User: Which surface of the target does this minibinder cover?

Expert: It covers a patch where strands and an adjoining loop lie beside a helix, offering nonpolar side chains bordered by charged ones. The target is a DUF1643 domain-containing protein from Gammaproteobacteria.

User: Here are the sequences.

Target: MSRGRPVPHFEHVDLSNVQSCFFDDRSHRAYLKIPFAGARGSETLCVIGQNPSAADEREADKTIHYLEKLIYLKYSQYRQLIVLNLYSQVDTTKTEQAQPLHPKCEEIFNHTLGEEANFLVVFGKLKNKGQYRFLDRARQIEPLLRSKCVFKLDLGTQYAPHPGNPKIVYNNLNVGFSSYSFADIAASNA

Starting binder, 66 residues: MSSEDRSRSREIQELIAEYRQAKAEGSDEVEGLKILVGMQIDKFRRYGDRAEARRLEAQFREAERE

Predicted starting complex, target first:
């Protein structure tokens, strides 16, 4: 669940080439593709969170801005980020939804996981909450990630920290990556 | 061509029809539908009947020009 207020995309994002993909009057976001400006490597890093904020081609949220800055400054092999989420429903604090995952968004998600090689999971702790079955959804996608390079932010935890974690608070750039195993999903509540 | 290919082709043609309608209406789903059609045709080209893939590509290119 994302509650980020809009903030600008990081200054070295190639803003005119940021691409968003929404359905159902922007109530579902399939992805946000965020290229960086300037000469860099050719790789793509796919970020996987829980569910999207209203961030789009014009504005980021705190989580996306932090990741843009971290990756731009510390991981120059990446030309772009692709922001994905376990569910596609753009969350608002007043929204109750019967359908948190749009079929078209799911298709694009699965295709993207098949095509891309490098993933950074930022799930935070996973649990099932009503119609948001985050734990089950993460288990469901695990087979698509078995042959991929899957990372988490390295804070020494078994779960994959979110950039809002008290040791990061959207600004700690001295965080590396470590491998993430979907065997670690059960520990996400510890 | 197999019955599986025929079913997949029909689904792609329906998606192309959705894309056309979104364009006619000025819907902000146009780009998402365009991307989805492209993904589906690419998959069909890799794994399905080649002649049918070419027909789907032609339909899509025509829809793009409209």
């Amino acid at each position: 669940m994302s509650r980020g207020r809009p903030v600008p995309h990081f200054e070295h994002v190639d803003l005119s080439n940021v691409q968003s993909c929404f359905f159902d009057d922007r109530s579902h976001r399939a992805y946000l593709k965020i290229p960086f400006a300037g000469a860099r490597g050719s790789e793509t890093l796919c970020v996987i969170g829980q569910n999207p904020s209203a961030a789009d081609e014009r504005e980021a949220d705190k989580t996306i801005h932090y990741l843009e800055k971290l990756i731009y400054l510390k991981y120059s092999q990446y030309r772009q980020l692709i922001v994905l989420n376990l569910y596609s429903q753009v969350d608002t604090t007043k929204t109750e939804q019967a359908q948190p995952l749009h079929p078209k968004c799911e298709e694009i998600f699965n295709h993207t996981l098949g095509e891309e090689a490098n993933f950074l999971v930022v799930f935070g702790k996973l649990k099932n909450k009503g119609q948001y079955r985050f734990l089950d959804r993460a288990r469901q996608i695990e087979p698509l990630l078995r042959s991929k390079c899957v990372f988490k932010l390295d804070l020494g935890t078994q779960y994959a920290p979110h950039p809002g974690n008290p040791k990061i608070v959207y600004n700690n750039l001295n965080v590396g990556f470590s491998s993430y195993s979907f065997a670690d999903i059960a520990a996400s509540n510890a | 061509m197999s019955s599986e290919d025929r079913s997949r082709s029909r689904e792609i043609q329906e998606l192309i029809a959705e894309y056309r309608q979104a364009k006619a209406e000025g819907s902000d789903e146009v780009e998402g539908l365009k991307i989805l059609v492209g993904m589906q045709i690419d998959k069909f080209r890799r794994y399905g009947d080649r002649a049918e893939a070419r027909r789907l590509e032609a339909q899509f290119r025509e829809a793009e020009r409209e």

How do they meet?

Expert: The binder's second helix makes most of the contacts. Its Glu29, Leu33 and Ile35 lie against the target's Phe23 and Tyr31, while its Leu36, Met39, Gln40 and Arg46 follow the target helix from Lys104 to Glu115. All structures and outcomes here are computed, and only experiments could confirm them. Each candidate is compared with the parent, the best design so far.

User: What happens with E29W+I35M?

Expert: This candidate ranks far worse, and the parent stays. Binder Glu29 normally rests on target Phe23 and hydrogen-bonds to the backbone of Asp24, while binder Ile35 touches target Tyr31. Tryptophan may fit that loop poorly, but no reliable binding arrangement emerges, and either substitution could be responsible.

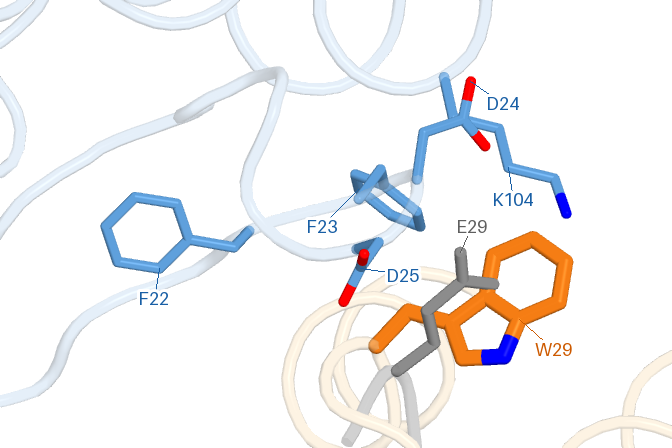
E29W near target Phe23, Asp24 and Asp25, with the old side chain gray, the new one orange and target residues blue. These views use one predicted model apiece and draw its polar contacts as dashes; the text counts only contacts that most of the models share.

User: What about G32S?

Expert: The modelled interface improves, making this the new parent. Gly32, in the binder's second helix, only grazes target Cys21 and Phe23. Serine sits against both and hydrogen-bonds to the backbone of Phe22, and binder Ile35 now reaches target Gln19. A small hydroxyl-bearing side chain seems to fill a gap while satisfying a polar group on the strand.

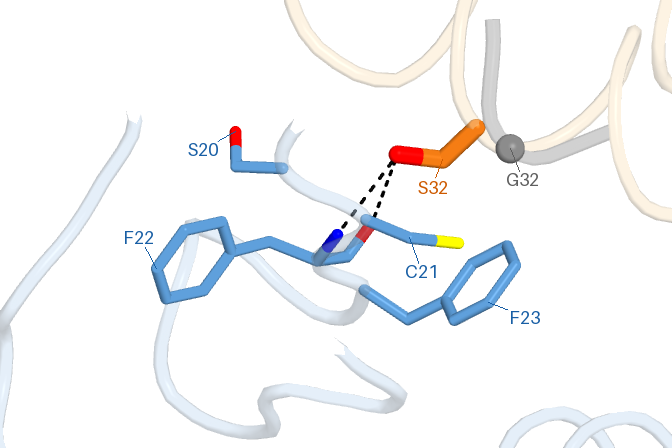
G32S beside target Ser20, Cys21, Phe22 and Phe23.

User: And S32P?

Expert: Predicted affinity is lower, so serine stays. Proline still touches target Cys21 and Phe23 but has no hydroxyl to bond with Phe22. Binder Ile35 also loses target Gln19 and Cys21, and binder Leu36 loses Phe23, suggesting that proline disturbs how the helix sits.

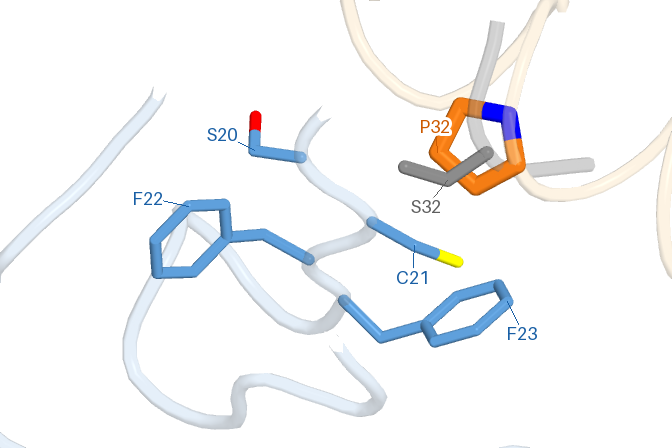
S32P beside target Cys21, Phe22 and Phe23.

User: How does E18W fare?

Expert: It is predicted to be severely damaging and is dropped. Glu18, on the binder's first helix, forms a salt bridge with target Lys104. Tryptophan removes the charge and adds bulk, and the binder no longer finds a dependable placement.

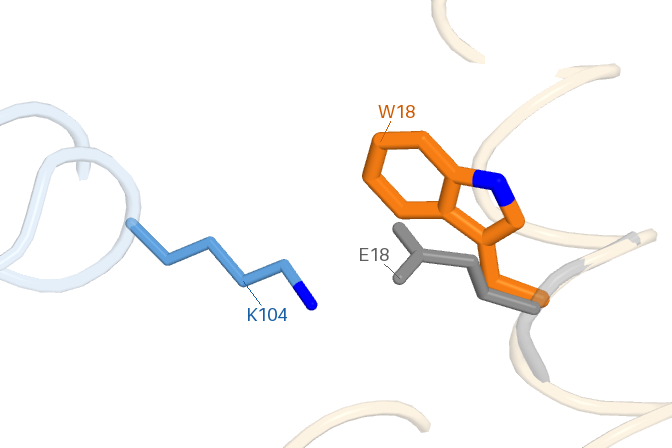
E18W near target Lys104.

User: And E18Y?

Expert: It also ranks far worse, leaving the parent unchanged. Tyrosine cannot replace the salt bridge to target Lys104 either. With no trustworthy complex for either aromatic residue, lost charge and added bulk cannot be told apart.

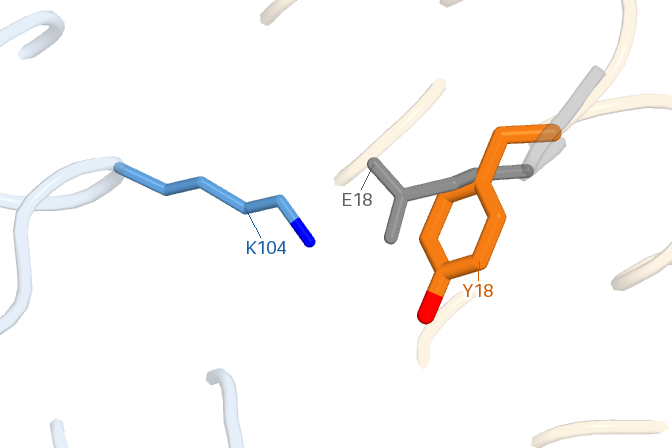
E18Y near target Lys104.

User: What does D28Y+S32I do?

Expert: The modelled interface deteriorates sharply, and neither substitution is kept. Replacing Asp28, in a binder loop, removes a negative charge close to target Asp25, which might be expected to help. However, isoleucine gives up serine's bond to target Phe22 and may crowd the strand. The docking is too uncertain to separate these effects.

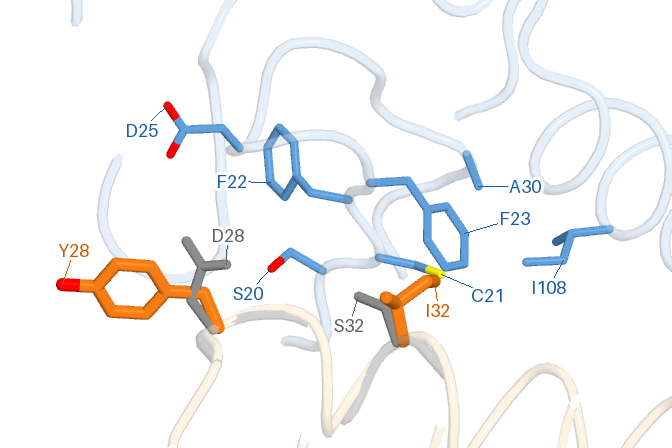
D28Y+S32I laid onto the parent's pose, near target Cys21, Phe22, Phe23 and Asp25.

User: What about E29L+L36V?

Expert: Predicted affinity is much lower, so the parent stands. Leucine at binder position 29 cannot make the side-chain hydrogen bond to the target's Asp24 backbone. Valine is shorter than binder Leu36, which spans target Phe23, Lys104, Glu107 and Ile108, and could leave a hollow. Both explanations are tentative, since no convincing complex forms in the prediction.

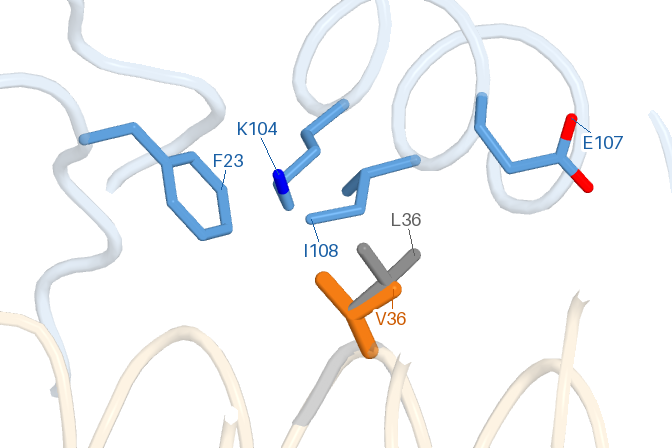
L36V laid onto the parent's pose, among target Phe23, Lys104, Glu107 and Ile108.

User: And L36F?

Expert: This substitution is predicted to be advantageous and is carried forward. Phenylalanine gives up leucine's contact with target Phe23 but keeps Lys104, Glu107 and Ile108. Its broad ring probably covers the isoleucine and the nonpolar stems of the charged residues more fully. Binder Glu29 also gains a hydrogen bond to the target's Asp25 backbone, and binder Met39 reaches target Glu107.

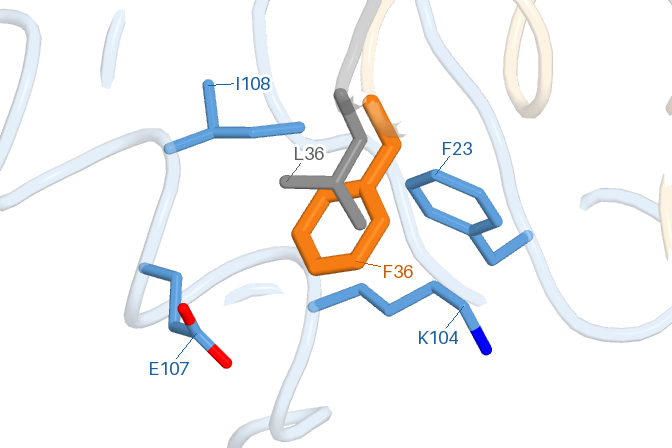
L36F among target Phe23, Lys104, Glu107 and Ile108.

User: How does M39V+R46K compare?

Expert: It ranks better and becomes the parent. Binder Met39 touches target Glu107, Ile108 and His111, whereas valine touches only His111. Lysine at binder position 46 preserves the salt bridge to target Glu115. Binder Asp42 now rests on His111 and hydrogen-bonds to it, though this puts it near the like charge of Glu115. The smaller valine may let the helix settle differently, but neither substitution is tested alone.

Binder Leu33 loses target Phe23, and the salt bridge from binder Glu18 to target Lys104 disappears too. That bridge is apparently dispensable here, so its loss may not be what harms the aromatic variants at position 18.

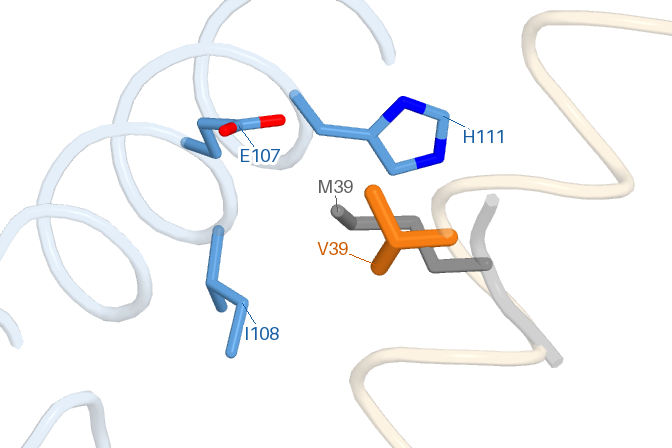
M39V beside target Glu107, Ile108 and His111.

User: What comes of A24R+E31D+Q40R?

Expert: The modelled interface improves, and all three substitutions pass into the parent. Binder Gln40 hydrogen-bonds to target Glu107, whereas arginine lies along that glutamate and forms a salt bridge with it. This charge pairing is a plausible reason for the gain. Binder positions 24 and 31 make no lasting target contact before or after, although indirect contributions remain possible.

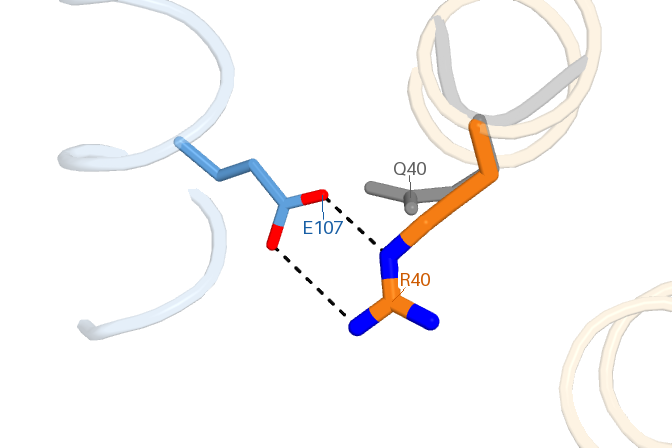
Q40R beside target Glu107.

User: And R8K+Q59E?

Expert: The pair is predicted to be tolerated, with no clear gain, so it is not adopted. These positions lie on the binder's first and third helices, and neither the old nor the new side chains consistently touch the target.

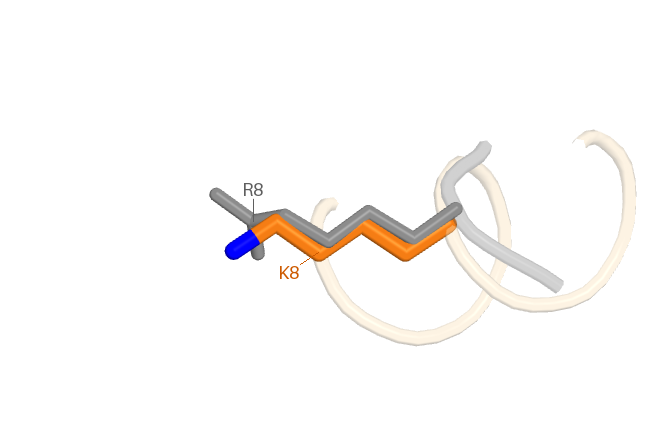
R8K, with no target residue close enough to be drawn.

User: What about K43D?

Expert: It ranks about level with the parent, which stays. Lys43, on the binder's second helix, forms a salt bridge with target Glu107, while aspartate merely brushes His111. Binder Asp42 also stops packing against His111. The contacts do not explain why these losses cost so little, though binder Arg40 may be partner enough for Glu107.

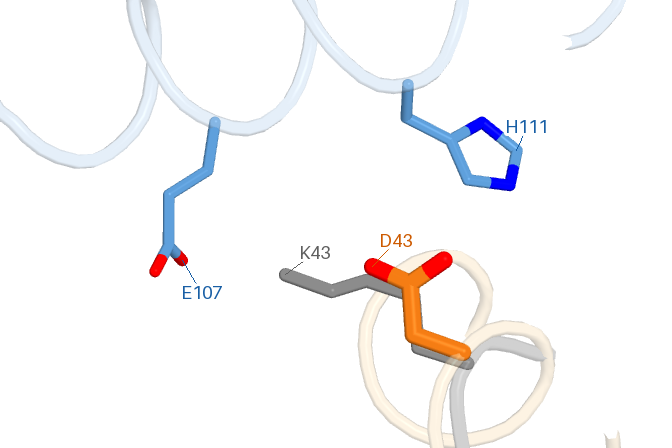
K43D near target Glu107 and His111.

User: How about Q13R+E57L+Q59E?

Expert: Predicted affinity is essentially unchanged, and the parent is retained. Position 13 is on the binder's first helix and positions 57 and 59 are on its third. None engages the target steadily in either form, which fits the neutral result.

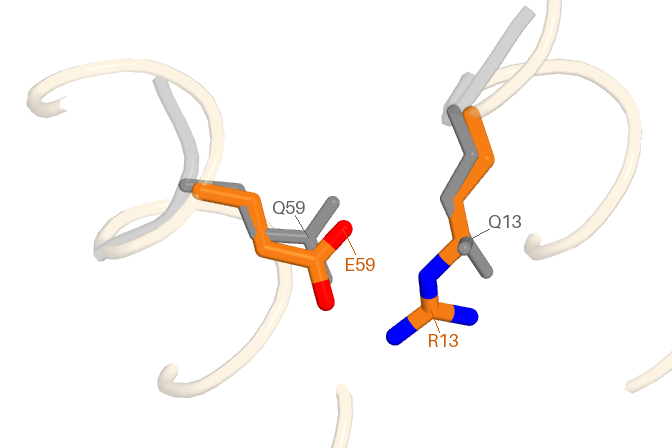
Q13R and Q59E, with no target residue close enough to be drawn.

User: What does E4A+D42S+K43D do?

Expert: It is predicted to be tolerated, but offers no reason to replace the parent. Serine at binder position 42 loses the hydrogen bond and most of the contact with target His111, while removing a negative charge near Glu115. Binder Asp43 takes up hydrogen bonding to His111, but trades lysine's salt bridge with target Glu107 for a like-charge approach. These effects may roughly cancel. Binder position 4 has no persistent target contact either way.

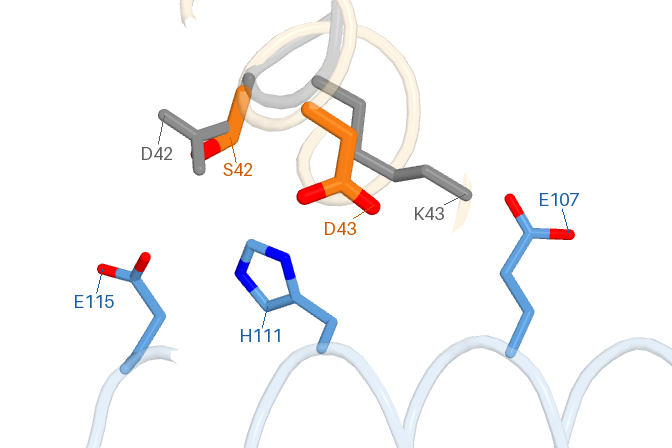
D42S and K43D near target Glu107, His111 and Glu115.

User: And S32M?

Expert: The modelled interface deteriorates drastically, so serine remains. Binder Ser32 fits against target Cys21 and Phe23 and bonds to the Phe22 backbone, while methionine yields no credible placement. Losing the hydrogen bond is unlikely to be the whole reason, because the glycine and proline versions still dock. The space is probably too tight for a long side chain, which would also fit the isoleucine candidate.

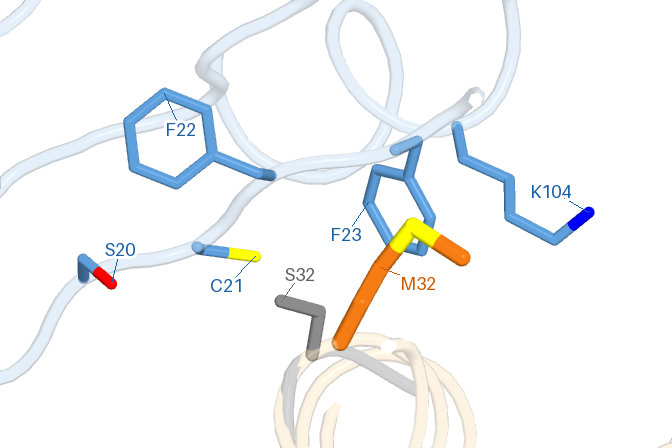
S32M laid onto the parent's pose, near target Cys21, Phe22, Phe23 and Lys104.

User: Which design ranks best overall?

Expert: The one carrying A24R+E31D+G32S+L36F+M39V+Q40R+R46K. It ranks far better than the starting binder, and its interface is predicted with confidence.

Its sequence is: MSSEDRSRSREIQELIAEYRQAKREGSDEVDSLKIFVGVRIDKFRKYGDRAEARRLEAQFREAERE

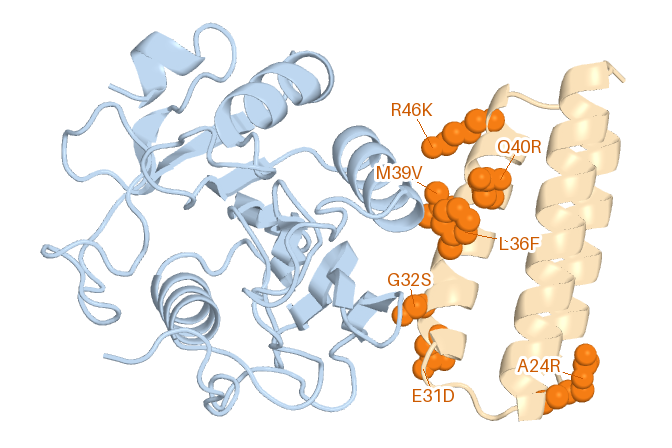
The whole final complex, with the target pale blue, the binder pale orange and side chains that differ from the start as orange spheres.

User: So what does this target want from a binder?

Expert: The predictions favor a helix that bridges the target's strands and its Lys104 to Glu115 stretch. The clearest preferences, each supported by a single substitution, are a small hydrogen-bonding serine at binder position 32, facing the target's Phe22 backbone, and a phenylalanine at 36, over target Lys104, Glu107 and Ile108.

Around them, the best model has binder Glu29 bonding to the target's loop backbone, nonpolar Ile35 against target Gln19, Cys21 and Tyr31, and compact Val39 against His111. Positive side chains at binder positions 40 and 46 complement target Glu107 and Glu115. The evidence for these is less direct, since they change only in combinations. Binder positions 42 and 43 are more forgiving, and the substitutions tried solely outside the interface make little difference.

The predictions argue against proline or bulky residues at binder position 32 and large aromatics at 18. They also suggest caution about hydrophobic replacements for Glu29 or a smaller residue at 36, although those rank poorly only alongside other substitutions.